The target is Death on curing protein from Eubacteriales, a member of a family known for its role in bacterial toxin–antitoxin systems. The binding site spans several helices and nearby loops, and the binder is a 122-residue nanobody.

Target sequence: MITLTKDQIIMLHEAIYERYGGALGVLNEGMLDSALQAPFQTFGGEELYPETKDKIIRLAYGLIKNHSFRDGNKRIGALVLLTLLEINGYHVNASNEEFVDIIMGIAASEKDDEDLKKWVEKHIGS

Starting nanobody: QVQLVESGGGLVQPGGSLRLSCAASGFTIRDGLMGWYRQAPGKQRELVARFFEDVLIVYADSVKGRFTISGDNAKNTVYLQMNSLKPEDTAVYYCNARVLPWSYRGDEFDYWGQGTQVTVSS

The predicted pose of the binder on its target:
Amino acid sequence: MITLTKDQIIMLHEAIYERYGGALGVLNEGMLDSALQAPFQTFGGEELYPETKDKIIRLAYGLIKNHSFRDGNKRIGALVLLTLLEINGYHVNASNEEFVDIIMGIAASEKDDEDLKKWVEKHIGS
Amino acid sequence: QVQLVESGGGLVQPGGSLRLSCAASGFTIRDGLMGWYRQAPGKQRELVARFFEDVLIVYADSVKGRFTISGDNAKNTVYLQMNSLKPEDTAVYYCNARVLPWSYRGDEFDYWGQGTQVTVSS
Repeated sequence: MITLTKDQIIMLHEAIYERYGGALGVLNEGMLDSALQAPFQTFGGEELYPETKDKIIRLAYGLIKNHSFRDGNKRIGALVLLTLLEINGYHVNASNEEFVDIIMGIAASEKDDEDLKKWVEKHIGS
Repeated sequence: QVQLVESGGGLVQPGGSLRLSCAASGFTIRDGLMGWYRQAPGKQRELVARFFEDVLIVYADSVKGRFTISGDNAKNTVYLQMNSLKPEDTAVYYCNARVLPWSYRGDEFDYWGQGTQVTVSS
């Protein structure tokens, strides 16, 4: 899996907020670490997320839900999802509106990580 | 409205160099995921390099160490410096911009340039 480091994610978040405003900075570093580690969790010696795309989905979900940053958790989660999918060979084919809807649904707890997985699978299978 | 215009393609010998340019209008390149794709005859379009504000730079394995993507915010232009060119680098090279959600009001997810031909022949 081609991935982003913690520092790269923090730098991406900072670059977003230099342009669009909002509160900068990491609110809870432990929650950021938790989001980064969750894709690689094992149970009984088996990975919970063995597929590359499933790891990416879990990471993006955690970035949206864990409230790791003071502001912009939706935007950084969205950016990381799109970027990691593409650099790992998955091209997302959706409208901006469709994409915003799934991200907002997750942030509002109306949709979960299984809903994100279904959405991703629908939009990368051209 | 967003436009991307590639230039700098041409014919070059193996081991040679070319610099591709992608001039953007209708948005600021700082606000988008900028990148280069290529498509060889009979093949699917593939990612060559992805660029976001010098913070995120990713290359395909086949070009790593030979190609360099960069941006010039003052000219609103993205470059692809291609060194040590090989016959397998022969393709049409496309500039792509992926606009971040909430930062752009268009309906399109991606914007594509017209492409510029790169031919590497011995």

Residues are numbered sequentially along each chain, not by an antibody scheme. All structures and outcomes here come from computational prediction and assessment of the interface, not from measurement. Each round edits the best design so far and is compared with it.

Round 1. What does R50K, in the nanobody's CDR2, do to binding?

Result: Predicted binding is about the same, so R50 stays. The arginine forms a salt bridge with target E86, whereas lysine rests against target E86 and I87 without one. That bridge appears dispensable, at least when a long, positive side chain remains.

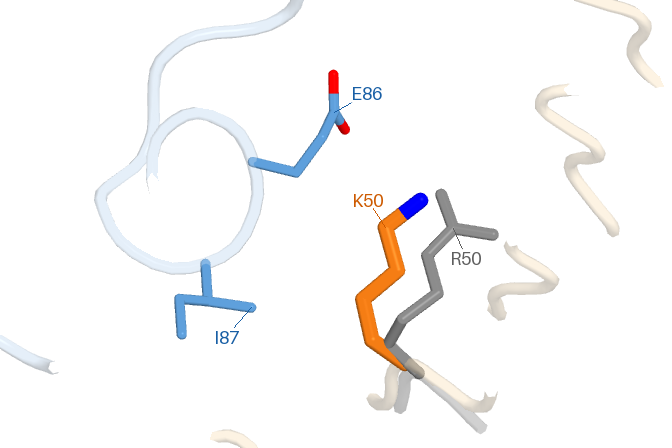
R50K beside target E86 and I87, with the old side chain gray, the new one orange and target residues blue. In every panel, a dashed line is a polar contact in that particular model; the discussion ignores those that don't recur across predictions.

Round 2. How does the nanobody fare with L100E and W102Y together in CDR3?

Result: It is predicted to bind worse, and both edits are dropped. Originally L100 touches target L79, and W102 lies against target K74, R75, A78, V100 and I103. The variant cannot be placed reliably, so its contacts are unknown. A charge beside a leucine or a smaller ring could each be costly, but the pair cannot be separated.

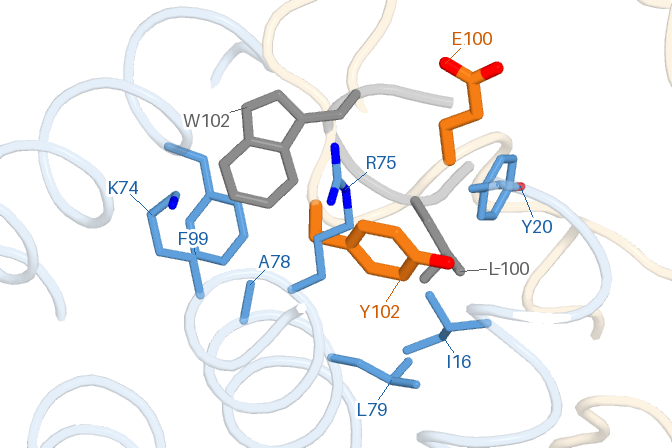
L100E and W102Y overlaid on the earlier design's pose, near target Y20, R75, A78 and L79.

Round 3. What happens when R30E reverses a charge in CDR1?

Result: Predicted binding hardly changes, and R30 stays. The arginine forms a salt bridge with target E18 and a backbone hydrogen bond to target R19, but also sits against R19's like charge. Glutamate only packs against R19. Relief from repulsion may offset the lost bonds.

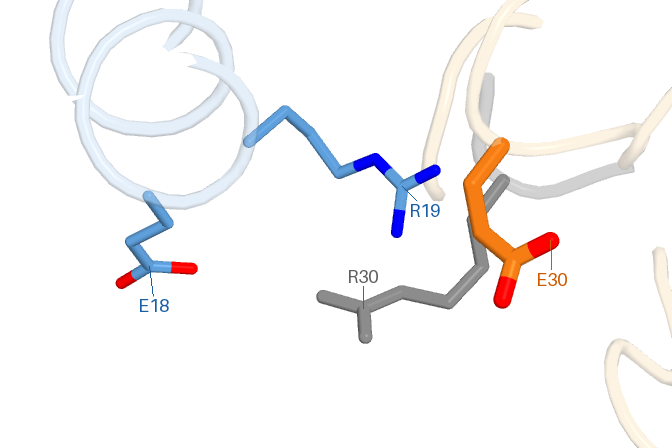
R30E with target E18 and R19.

Round 4. What is the effect of F109M in CDR3?

Result: The variant is predicted to bind better and becomes the best design so far. Methionine keeps phenylalanine's contacts with target L82, V92, A94, N96 and F99, and adds S95. Elsewhere, nanobody Y37 gains a hydrogen bond to target H91, while nanobody E108 loses one to target N96. A flexible, nonpolar chain may fit this largely hydrophobic patch better than a rigid ring.

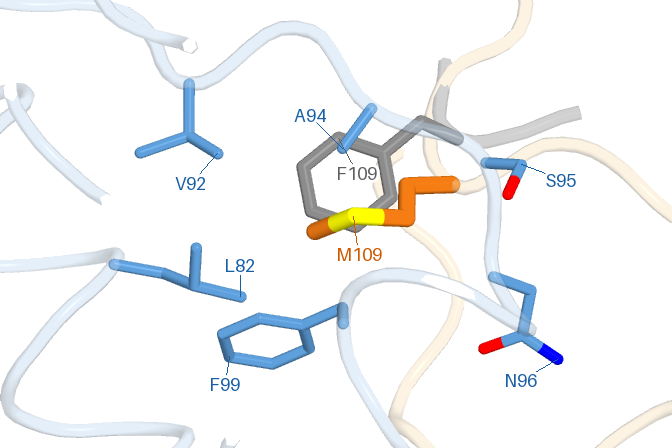
F109M among target L82, V92, A94, S95, N96 and F99.

Round 5. What follows from pairing T28D in CDR1 with D110N in CDR3?

Result: Binding is predicted to be worse, so neither is kept. Position 28, previously without a steady contact, gains a salt bridge to target R19. Position 110 trades its hydrogen bond with target H91 for one to the backbone of target V92. Nanobody R30 and F52 also lose contacts with R19. The decline cannot be assigned to either edit alone.

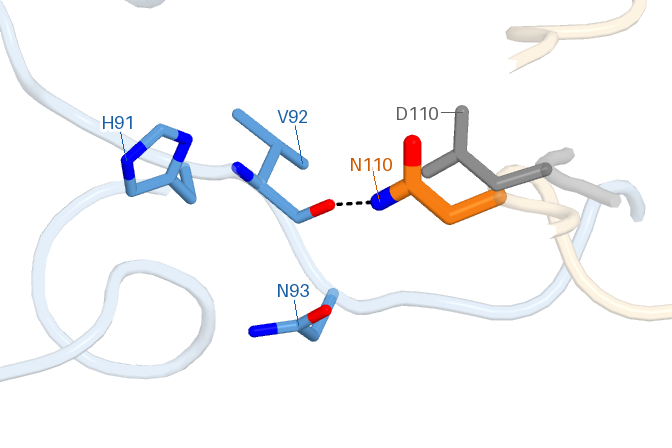
D110N near target H91, V92 and N93.

Round 6. How does M109Y in CDR3 compare?

Result: Tyrosine is predicted to bind worse, and M109 stays. It hydrogen bonds along the target loop from V92 to A94, but gives up methionine's packing on target L82, N96 and F99. Both phenylalanine and methionine reach those residues, which suggests that filling this patch matters more than adding polar bonds beside it.

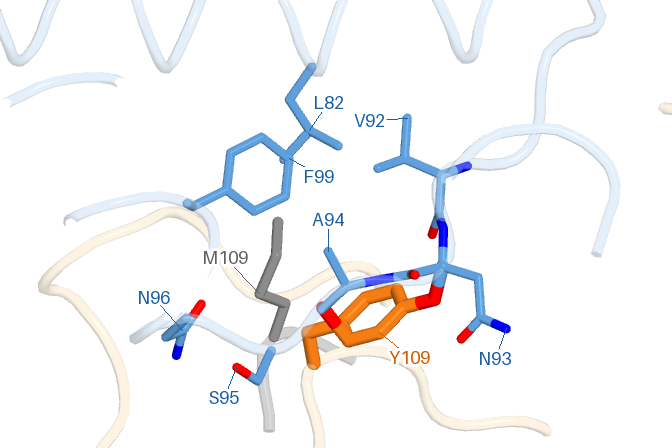
M109Y with target L82, F99 and the stretch from V92 to N96.

Round 7. What does F52W do in CDR2?

Result: This design is predicted to bind better, and W52 is carried forward. Phenylalanine touches target L12, A15 and R19. Tryptophan keeps L12 and A15 and exchanges R19 for I16 and L79, so its larger ring probably covers the hydrophobic helix surfaces more fully. Nanobody D31 also gains packing and a hydrogen bond with target Y20.

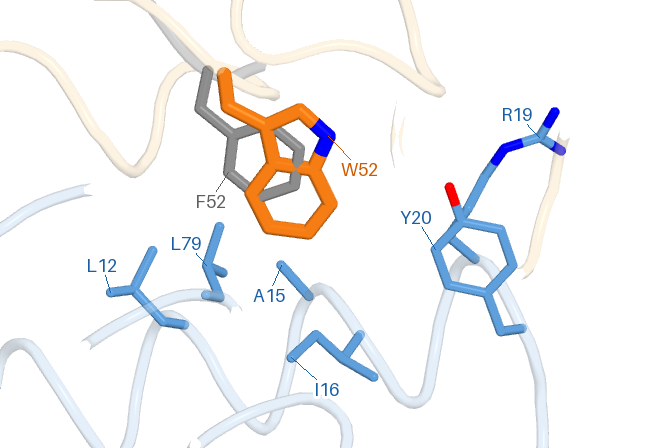
F52W among target L12, A15, I16, R19, Y20 and L79.

Round 8. What comes of I57G, also in CDR2?

Result: The prediction is worse binding, so I57 stays. Neither residue makes a steady target contact, leaving no direct explanation. Glycine may loosen the strand carrying nanobody L56 and V58, which do touch the target. Farther away, nanobody D31 loses its hold on target Y20.

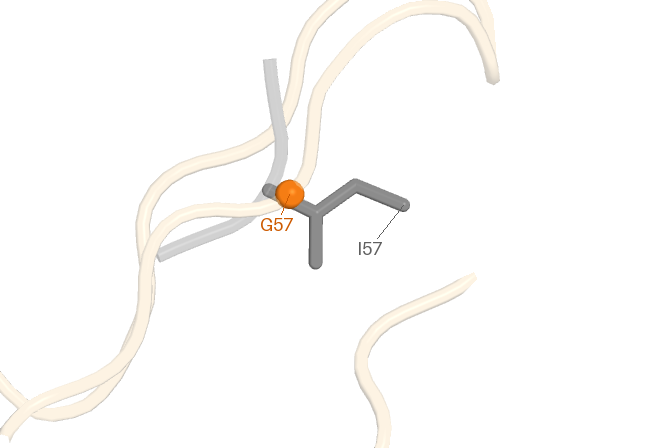
I57G, with no target residue close enough to be drawn.

Round 9. How does R98Y in CDR3 affect binding?

Result: The variant is predicted to bind worse and is set aside. Tyrosine keeps arginine's hydrogen bond to the backbone of target V92, adds one to H91, and packs on L82, H91 and V92. These gains do not explain the decline. Nanobody M109 loses contact with target N96, and removing a positive charge near target E86 may also matter.

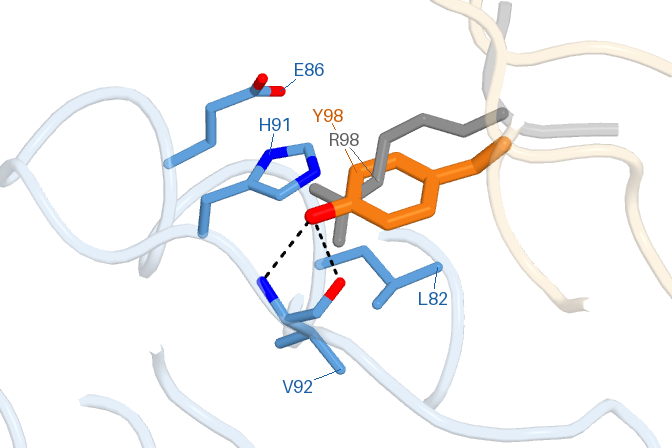
R98Y near target L82, E86, H91 and V92.

Round 10. What do D31F in CDR1 and D107Q in CDR3 do together?

Result: Together they are predicted to bind worse, and both are dropped. Phenylalanine packs on target R19 and Y20 and bonds to Y20 through its backbone, but cannot form aspartate's salt bridge with R19. Position 107 keeps its backbone hydrogen bond with target N96. The lost bridge is a plausible cause, though neither edit is tested alone.

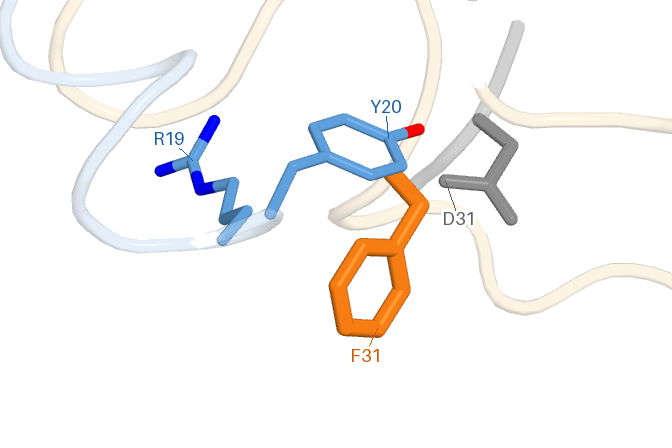
D31F beside target R19 and Y20.

Round 11. What about T28S in CDR1 with Y104L in CDR3?

Result: Predicted binding gets worse, so neither is kept. Before and after, position 28 only grazes target R19 and position 104 only grazes target N96. The contacts do not account for this outcome.

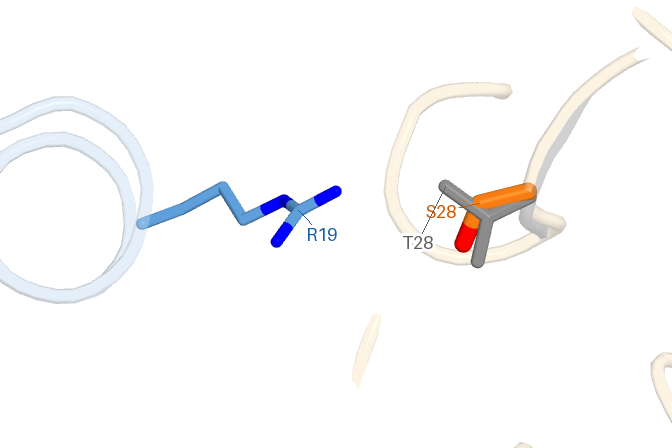
T28S near target R19.

Round 12. What is the effect of W102A in CDR3?

Result: The design is predicted to bind far worse, and W102 stays. Tryptophan packs on target Y20 and R75, which alanine scarcely reaches. Nanobody D31 also loses its salt bridge with target R19 and its contacts with Y20. The large ring appears to act as an anchor that helps hold neighboring contacts in place.

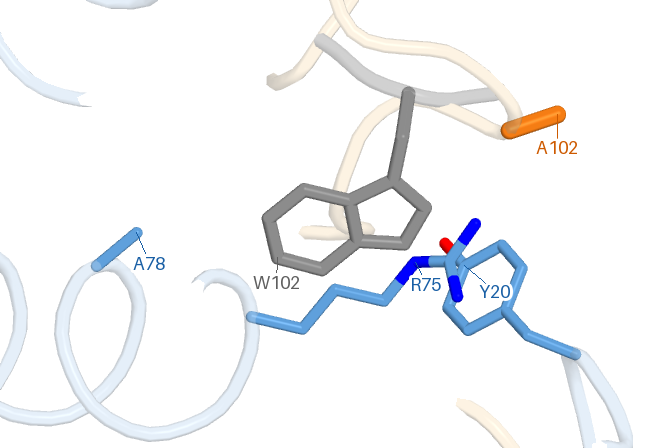
W102A with target Y20, R75 and A78.

Round 13. How does the nanobody respond to R30W in CDR1?

Result: It is predicted to bind worse, so R30 remains. Tryptophan still packs on target R19, removes the like-charge pairing and makes a backbone hydrogen bond to it. However, nanobody D31 loses target Y20 and nanobody W52 loses target I16. Since glutamate was tolerated in an earlier design, the trouble may be ring bulk disturbing these neighbors.

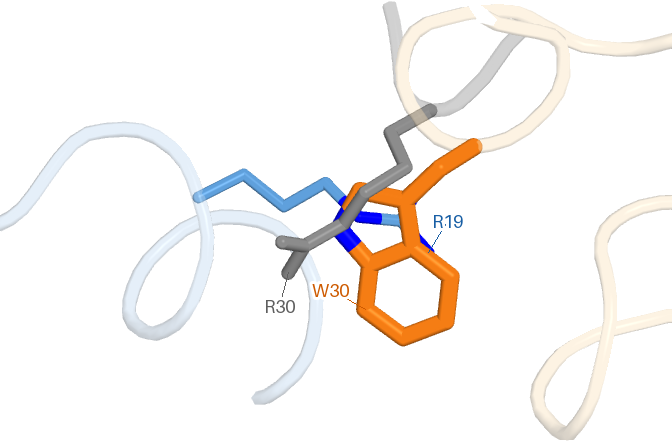
R30W beside target R19.

Round 14. What does L33W in CDR1 bring?

Result: Worse binding is predicted, and L33 stays. Leucine touches target L79, while tryptophan extends to L82 and T83 as well. Again the nanobody's D31 loses target Y20 and its W52 loses target I16, suggesting that the added bulk shifts the interface at the expense of more useful contacts.

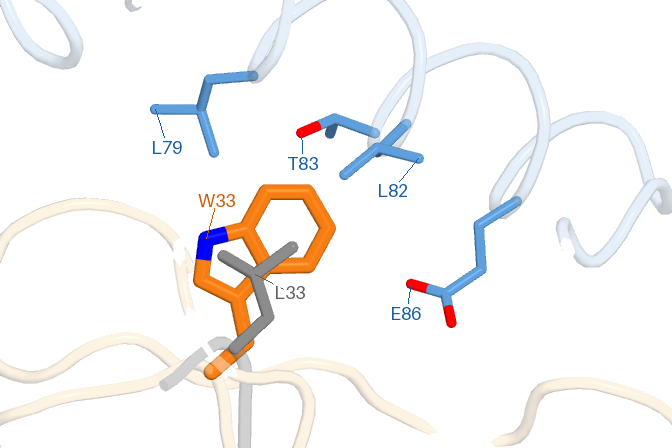
L33W with target L79, L82, T83 and E86.

Round 15. What happens when T28D is combined with G32A, both in CDR1?

Result: The pair is predicted to bind better, and both edits are kept. Where threonine only grazes target R19, aspartate forms a salt bridge. Position 32 has no steady target contact either way, though alanine may stiffen the loop. The same bridge appeared in round 5 alongside a decline, and neither edit is isolated, so the credit belongs to the pair.

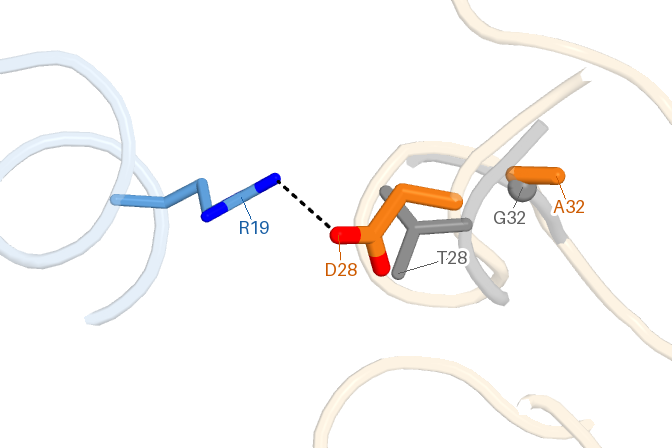
T28D and G32A with target R19.

Round 16. How do W52Y in CDR2 and R105K in CDR3 fare?

Result: They are predicted to bind worse and are dropped. Tryptophan packs on target L12, A15, I16 and L79, whereas tyrosine only brushes L12, A15, Y20 and L79. Position 105 loses a marginal contact with target N96. The lost packing is the likelier cause, consistent with round 7, although the two edits are not separated.

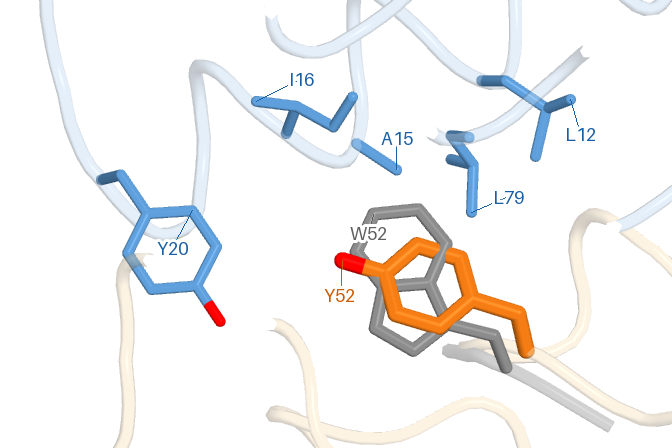
W52Y among target L12, A15, I16, Y20 and L79.

The best design overall comes from round 15 and carries T28D, G32A, F52W and F109M. It is predicted to bind far better than the starting nanobody, with a confidently modelled interface.

Final nanobody: QVQLVESGGGLVQPGGSLRLSCAASGFDIRDALMGWYRQAPGKQRELVARFWEDVLIVYADSVKGRFTISGDNAKNTVYLQMNSLKPEDTAVYYCNARVLPWSYRGDEMDYWGQGTQVTVSS

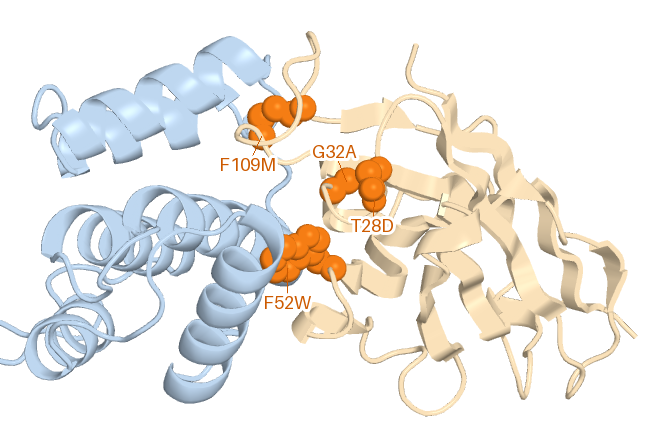
The whole final complex, with the target pale blue, the nanobody pale orange and side chains that differ from the start shown as orange spheres.

For this target, the predictions favor well-fitted packing at three nanobody positions. Tryptophan at 102 lies against target Y20 and R75, and tryptophan at 52 covers target L12, A15, I16 and L79. At 109, flexible methionine suits the patch around target L82, V92 and F99 better than either ring tried.

Around this packing, the favored design presents acidic D28 and D31 to target R19, although neither is tested alone. Its Y37 and R50 meet target E86, with lysine tolerated at 50, and its R98 and D110 hydrogen bond to target H91.

The predictions argue against shrinking W102 or W52, placing tryptophan at 30 or 33, using tyrosine at 98 or 109, and putting glycine at 57. Extra contacts at an edited position do not ensure better predicted binding, especially when its neighbors lose theirs.